Researcher: The target is a HEAT repeat domain-containing protein from Paenibacillus.

Target sequence: MLQIRLCTRPQVIYMNLLEALSRESRLSMLKAQHEPVERRELMAEAGYYTFVMDDHSTLVYVIIDQSTSIPYLLLSGPSAEEAADLLYSTGMVGSADEVMQWCLQADTTEDKIDAICRLGIASYFQARPDIIEIFTRYMQDTDVRVRQSAVFATSFVGWQEFESMLLRTAEKDPDERVSMIAESAIRIMRNSDWKVERTMR

Starting minibinder sequence: SGEINIRTRIESDDPEDVTLFKLLTLQALLHGNDMILNDPEISLETIAKTIHDVLKDFVADVGYEVIVTHDDEGNSIDIVVKKAQ

The predicted pose of the binder on its target:
């Protein structure tokens, strides 16, 4: 089954994305799972909306995670590439190349954090050396918050090629929280070879 | 055939700990999603146990504990990080 992950452009508002998809003739909303967040206590909830393509088999998940506040989409099914083309045609989704440019141009801590998280989300396929170089550079940033976010964002990507830099960060970063996030990323990567191979044939 | 509902709660007064636990929990949830993609027949119990195993030592290192529960009927997992007693 083909899966594709797409990141929204920074100007895209989550509710406007949902509204645009609701008007799309090739998509139908299956259900909305959304619980109100009204507590003073710190709660994180994963909520998403699900659409289906007109083949009744390709799902489009619209996801927002409270930690990053970045809306993104997960496409799963036989027509995932057609769904991606449809979503690109809306103008609301940025390519990996566009996100790389945002990383190269970011100059404030907040812009760098946003850009590297989006790059992690957008880096779905096989390893690319140019993307790995950007992560490496961000993991060496003078700002601890940028390094934390860069290390975290590798967990969206999961490329084995990150292991050596994550090990270096876990061992050598002066900030204990950056090191812990790197250790967690390594542990998860090493458990991600937990796979059951399935053939559709 | 059902979507899995995941809720997290972080009980901490320390904003740096809250930030850390949000990131660690999200890493564990991304791993859980990867497990489902690689084994569509995986049980909710197995996912919940793996999330707990990934998180427990990291939160313990800073004086917290994690409780992960699941509800097969509701197709849900709840994650609570709170100060260790």

Modeller: All structures and outcomes here are computed predictions, untested by experiment.

Researcher: In the binder's first helix, Glu16 forms a salt bridge with target Arg177, and Leu23 rests against target Phe152 and Ile181. How does E16K/L23F alter the interaction?

Modeller: The predicted interaction is greatly diminished, with no reliable pose, so the starting design remains the incumbent. Lysine may repel Arg177 and phenylalanine may crowd its neighbours, but their effects cannot be separated.

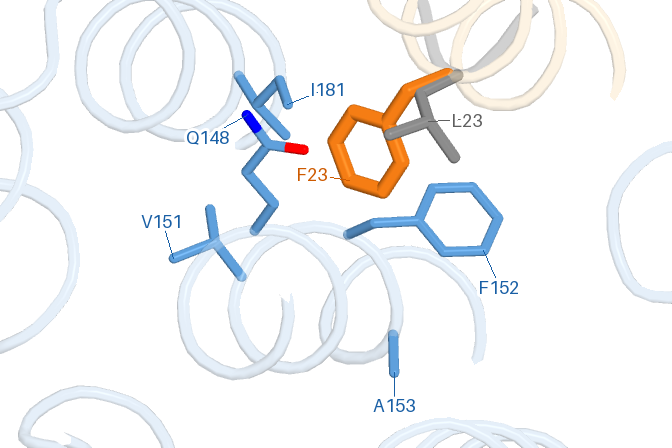
L23F overlaid on the incumbent's pose near target Phe152 and Ile181, with the old side chain gray, the new one orange and target residues blue. These views use one predicted model apiece and draw its polar contacts as dashes; the discussion ignores those that don't recur across predictions.

Researcher: Further along that helix, Met35 touches target Trp194. Does M35W weaken the interaction?

Modeller: Yes, it is predicted to, and the mutation is dropped. Tryptophan still meets Trp194, but the binder's first strand loses contacts with target Leu42, Met43 and Ala44. The larger ring may change how the binder sits.

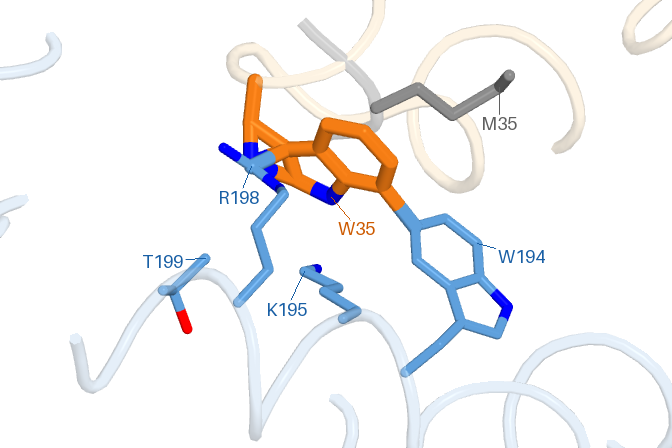
M35W near target Trp194 and Lys195, with the old binder overlaid on the new pose.

Researcher: Arg9, in that strand, lies against target Met43. After R9L, how well does the binder bind?

Modeller: Far less well, by prediction, so arginine stays. No dependable pose emerges. Leucine should suit a methionine neighbour, so that contact does not explain the loss.

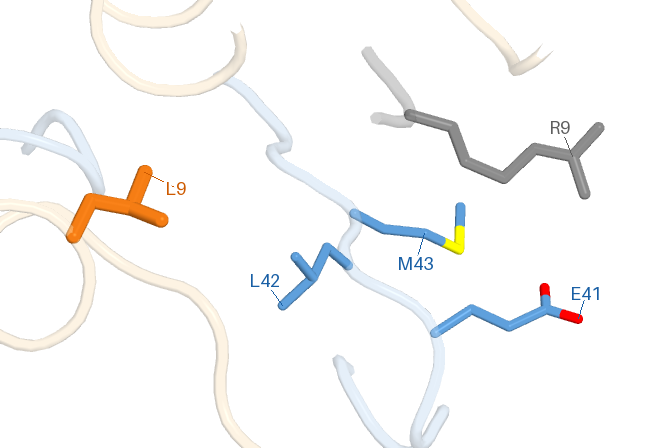
R9L overlaid on the incumbent's pose near target Glu41, Leu42 and Met43.

Researcher: Binder Thr8 pairs backbone to backbone with target Ala44. Phe58, in the binder's second helix, covers target Met180, Glu183, Ser184 and Arg187. Is binding preserved, improved or reduced following T8V/F58W?

Modeller: Sharply reduced in the prediction, and neither mutation is kept. The binder's placement becomes uncertain. Tryptophan may be too bulky for the target helix, or threonine's hydroxyl may matter.

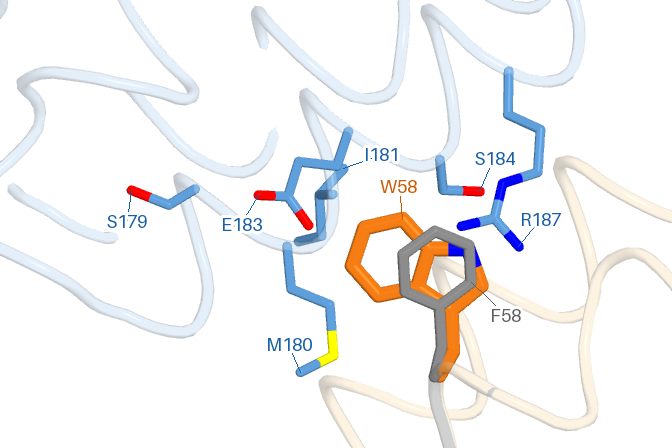
F58W overlaid on the incumbent's pose near target Met180, Glu183, Ser184 and Arg187.

Researcher: Binder Met35 leans on target Trp194, which binder Asn38 only grazes. Should I expect M35S/N38L to boost binding?

Modeller: No, expect a decline, so the incumbent stands. Without a trustworthy pose the cause is unclear, though serine offers less nonpolar surface to Trp194 and leucine lacks asparagine's hydrogen-bonding amide.

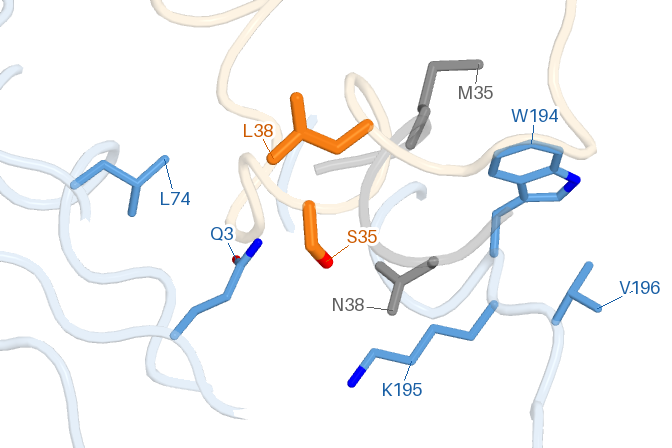
M35S/N38L overlaid on the incumbent's pose near target Trp194, Lys195 and Val196.

Researcher: Asp17, in the binder's first helix, also forms a salt bridge with target Arg177. What does D17L do to the interaction?

Modeller: The modelled interaction is diminished, so aspartate stays. Leucine touches Arg177 but cannot pair with its charge, a likely cost. The pose shifts, losing the strand's contacts with target Leu42 to Ala44 while gaining others, including one with target Arg40.

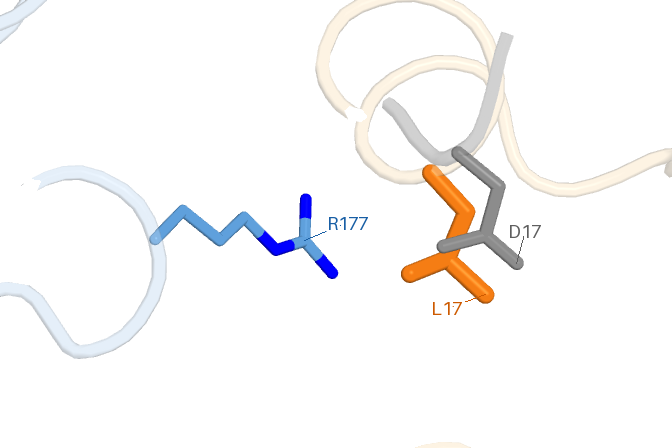
D17L beside target Arg177.

Researcher: Binder Asp34, in the first helix, brushes target Ser192, and binder Asp61, in the second, brushes target Met180. Does D34E/D61L weaken the interaction?

Modeller: No, predicted binding is essentially unaffected, and the incumbent is retained. Glu34 hydrogen-bonds to Ser192 and Leu61 settles against Met180, but the pose shifts and the same strand contacts disappear. Gains and losses may cancel.

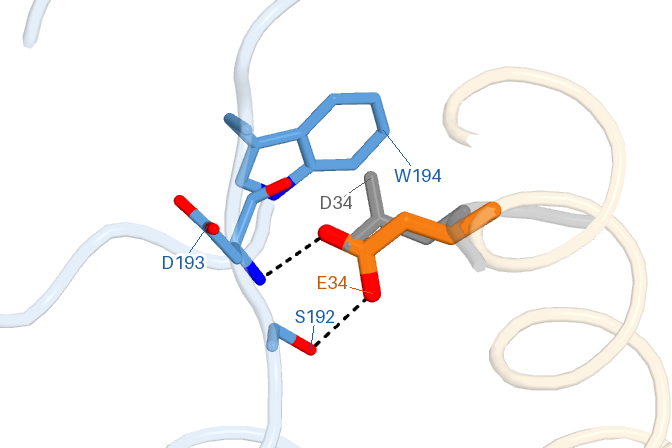
D34E near target Ser192, Asp193 and Trp194.

Researcher: Binder Arg9 touches target Met43, and His31, in the binder's first helix, meets target Ile188 and Asn191. How well does R9I/H31I bind?

Modeller: Less well than the incumbent, by prediction, so it is set aside. There is no convincing pose. Losing Arg9 may contribute, as with R9L, but the part played by H31I is unresolved.

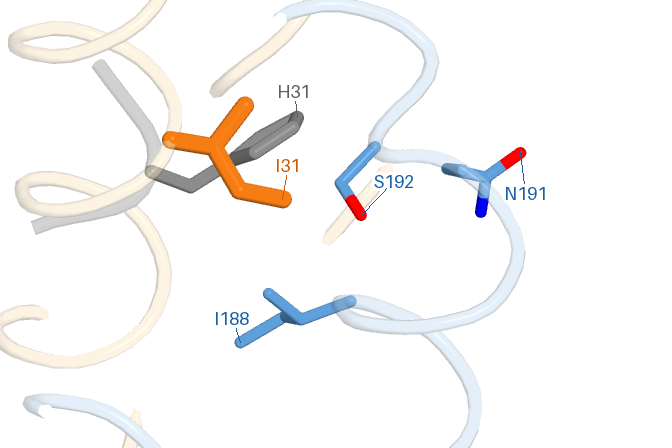
H31I near target Ile188, Asn191 and Ser192.

Researcher: Binder Thr8 sits against target Ala44, sharing a backbone hydrogen bond. Does T8Y preserve, improve or reduce binding?

Modeller: It greatly reduces predicted binding, and threonine stays. The variant cannot be placed reliably. Tyrosine has the same backbone groups, so the fault presumably lies in its side chain; a small polar one may fit best here.

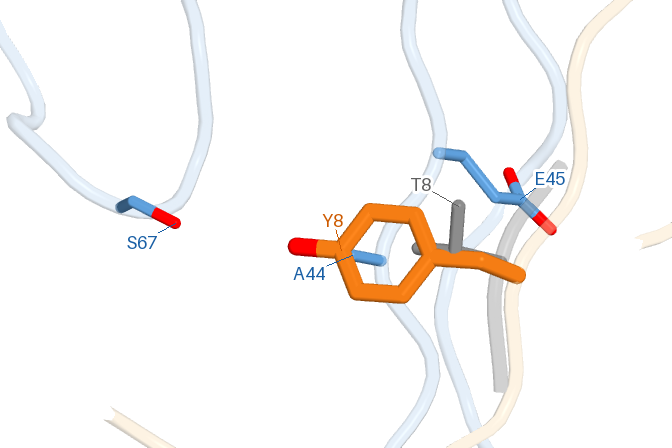
T8Y overlaid on the incumbent's pose near target Ala44, Glu45 and Ser67.

Researcher: Leu24, in the binder's first helix, only skims target Met180, Ile181 and Ser184. Should I expect a boost from L24K?

Modeller: No, expect a steep decline, leaving the incumbent in place. No clear pose forms. Lysine may bring a charge into largely nonpolar surroundings, disturbing the interface or the binder's own fold.

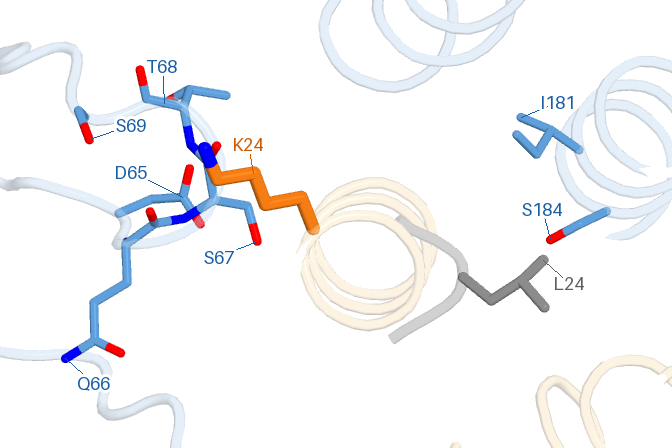
L24K overlaid on the incumbent's pose, with target Asp65, Gln66, Ile181 and Ser184.

Researcher: On the same helix, Leu26 lies against target Asp65 and Phe152. How does L26H alter the interaction?

Modeller: The predicted interaction is greatly enhanced, and this variant becomes the incumbent. Histidine keeps both contacts, hydrogen-bonds to Asp65 and reaches target Ser67. Binder Leu37 now meets target Leu74, and binder Asn38 hydrogen-bonds to the backbone of target Lys195 and Val196. A polar ring probably suits the aspartate better than greasy leucine does.

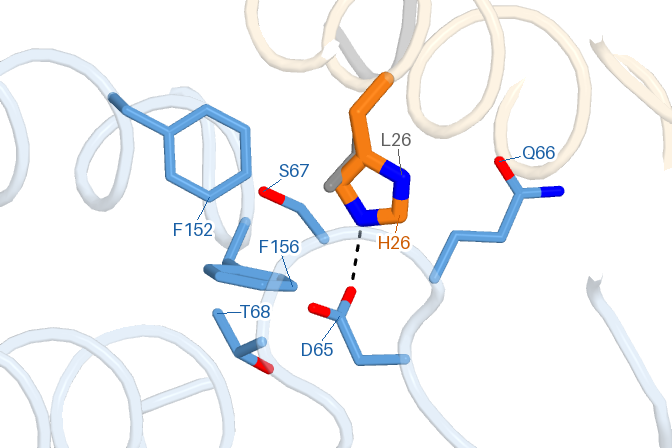
L26H near target Asp65, Ser67 and Phe152.

Researcher: In this incumbent, binder Leu24 rests on target Met180. Does L24N weaken the interaction?

Modeller: Yes, severely in the prediction, so leucine stays. The pose is again uncertain. With both lysine and neutral asparagine faring badly, the position seems to need a hydrophobic side chain.

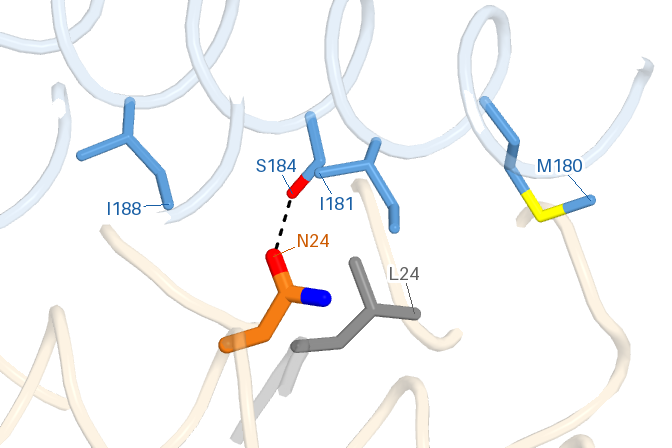
L24N near target Met180, Ile181 and Ser184.

Researcher: Binder Arg9 now has no consistent target contact, while binder Glu16 still pairs with target Arg177. After R9K/E16M, how well does it bind?

Modeller: Much less well, by prediction, and neither mutation carries forward. Lys9 finds no stable partner, and Met16 touches Arg177 without a salt bridge. Binder Asp34 and Asn38 lose contact with target Trp194, and Asn38 loses its bond to target Val196. The missing charge pair is a plausible cause, but every variant replacing Arg9 also fares poorly.

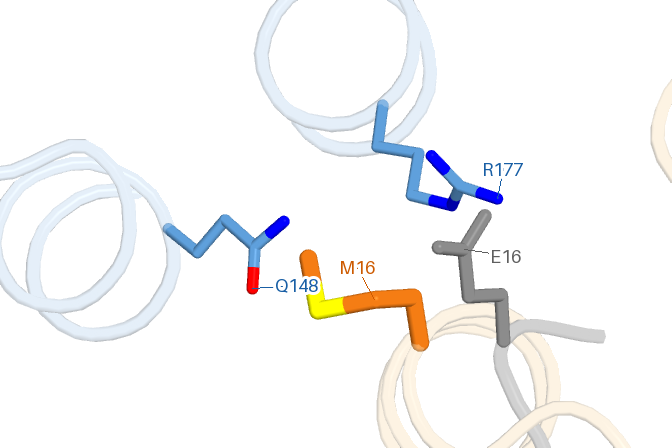
E16M near target Gln148 and Arg177.

Researcher: Binder His26 bonds to target Asp65 and touches Ser67 and Phe152, while binder Phe58 covers target Met180, Glu183, Ser184 and Arg187. Is binding preserved, improved or reduced following H26G/F58L?

Modeller: Improved in the prediction, making this the incumbent. Gly26 scarcely reaches Ser67 and Phe152, but the backbone of binder Lys22 now hydrogen-bonds to Ser67. Leu58 keeps its predecessor's partners except Met180, which binder Val62 picks up, and binder Asp34 leaves target Trp194. Smaller side chains may let the helices seat better, though neither mutation can be credited alone. Histidine's bond is evidently dispensable here, so part of the L26H gain may come from removing leucine.

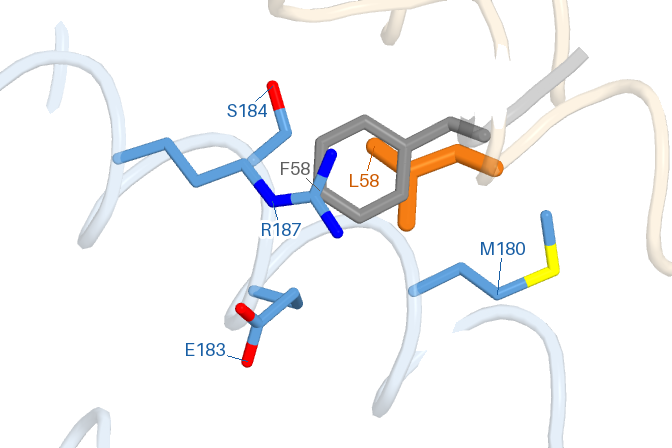
F58L near target Met180, Glu183, Ser184 and Arg187.

Researcher: Glu3, in a binder loop, now touches target Tyr48 and forms a salt bridge with target Lys31. Binder Asp61 has no regular target partner. Should I expect E3L/D61R to boost binding?

Modeller: Yes, a boost is predicted, and both mutations join the incumbent. Leu3 nestles against target Tyr48, Tyr61 and Ile63, its backbone hydrogen-bonding to Tyr48. Binder Arg61 forms a salt bridge with target Glu183, though close to the like charge of target Arg187, and binder Asn38 loses its packing against target Lys195. The hydrophobic fit, the new charge pair or both could account for the gain.

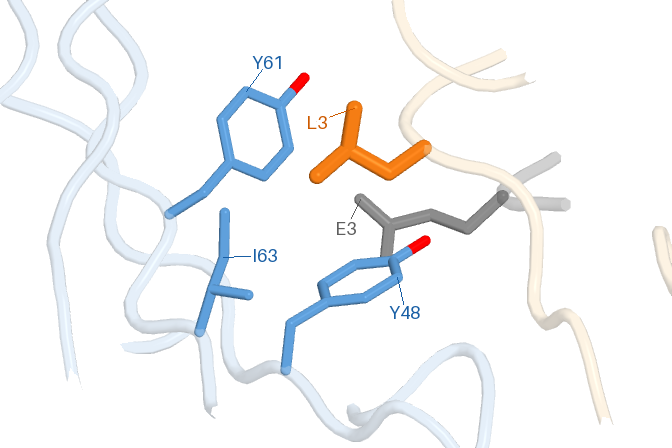
E3L near target Tyr48, Tyr61 and Ile63, with the old binder overlaid on the new pose.

Researcher: Asn5, in the binder's first strand, makes glancing contact with target His34. How does N5L alter the interaction?

Modeller: It leaves predicted binding about the same and is not adopted. Leu5 meets target Ala46, the backbone of binder Ile6 bonds to target Gln66, and binder Arg9 regains target Met43. Why these additions bring no clear benefit is not apparent.

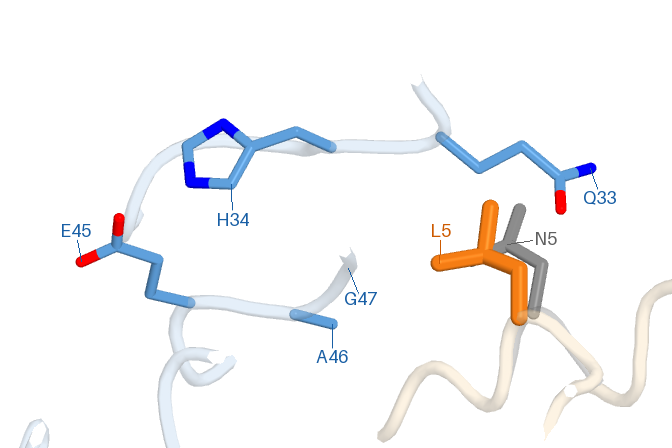
N5L near target His34 and Ala46.

Researcher: Which design is best overall?

Modeller: The one carrying E3L/L26G/F58L/D61R relative to the start. It is predicted to bind far better, with a confidently modelled interface.

Its sequence: SGLINIRTRIESDDPEDVTLFKLLTGQALLHGNDMILNDPEISLETIAKTIHDVLKDLVARVGYEVIVTHDDEGNSIDIVVKKAQ

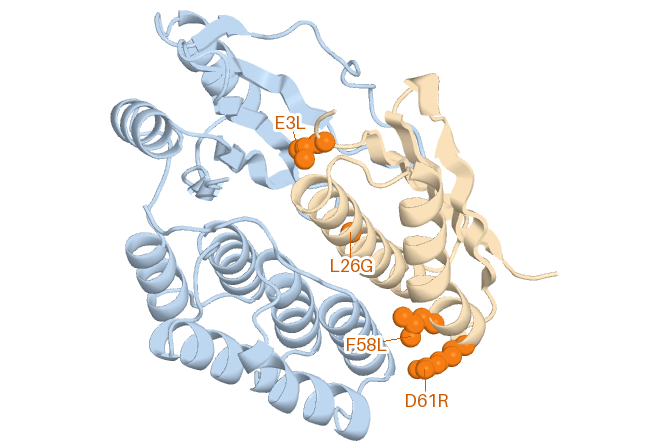
The whole final complex, with the target pale blue, the binder pale orange and side chains that differ from the start as orange spheres.

Researcher: What does this target want from a binder?

Modeller: The predictions favor a first helix that lays Leu20, Leu23, Leu24 and Leu30 across target Phe152, Phe156, Met180 and Ile181, with acidic residues at binder positions 16 and 17 facing target Arg177. Binder Gln27, which no variant tests, hydrogen-bonds to target Ser155 and Ser184, while binder Asn38 holds the backbone of target Lys195 and Val196.

They also favor histidine over leucine at binder position 26, or glycine there together with leucine at 58. Binder Leu3 on the target's tyrosine patch and binder Arg61 beside target Glu183 are likewise supported as a pair.

On the binder, they argue for keeping Thr8 and Arg9, and for avoiding a polar or charged residue at 24, tryptophan at 35, and the loss of either acid that pairs with target Arg177.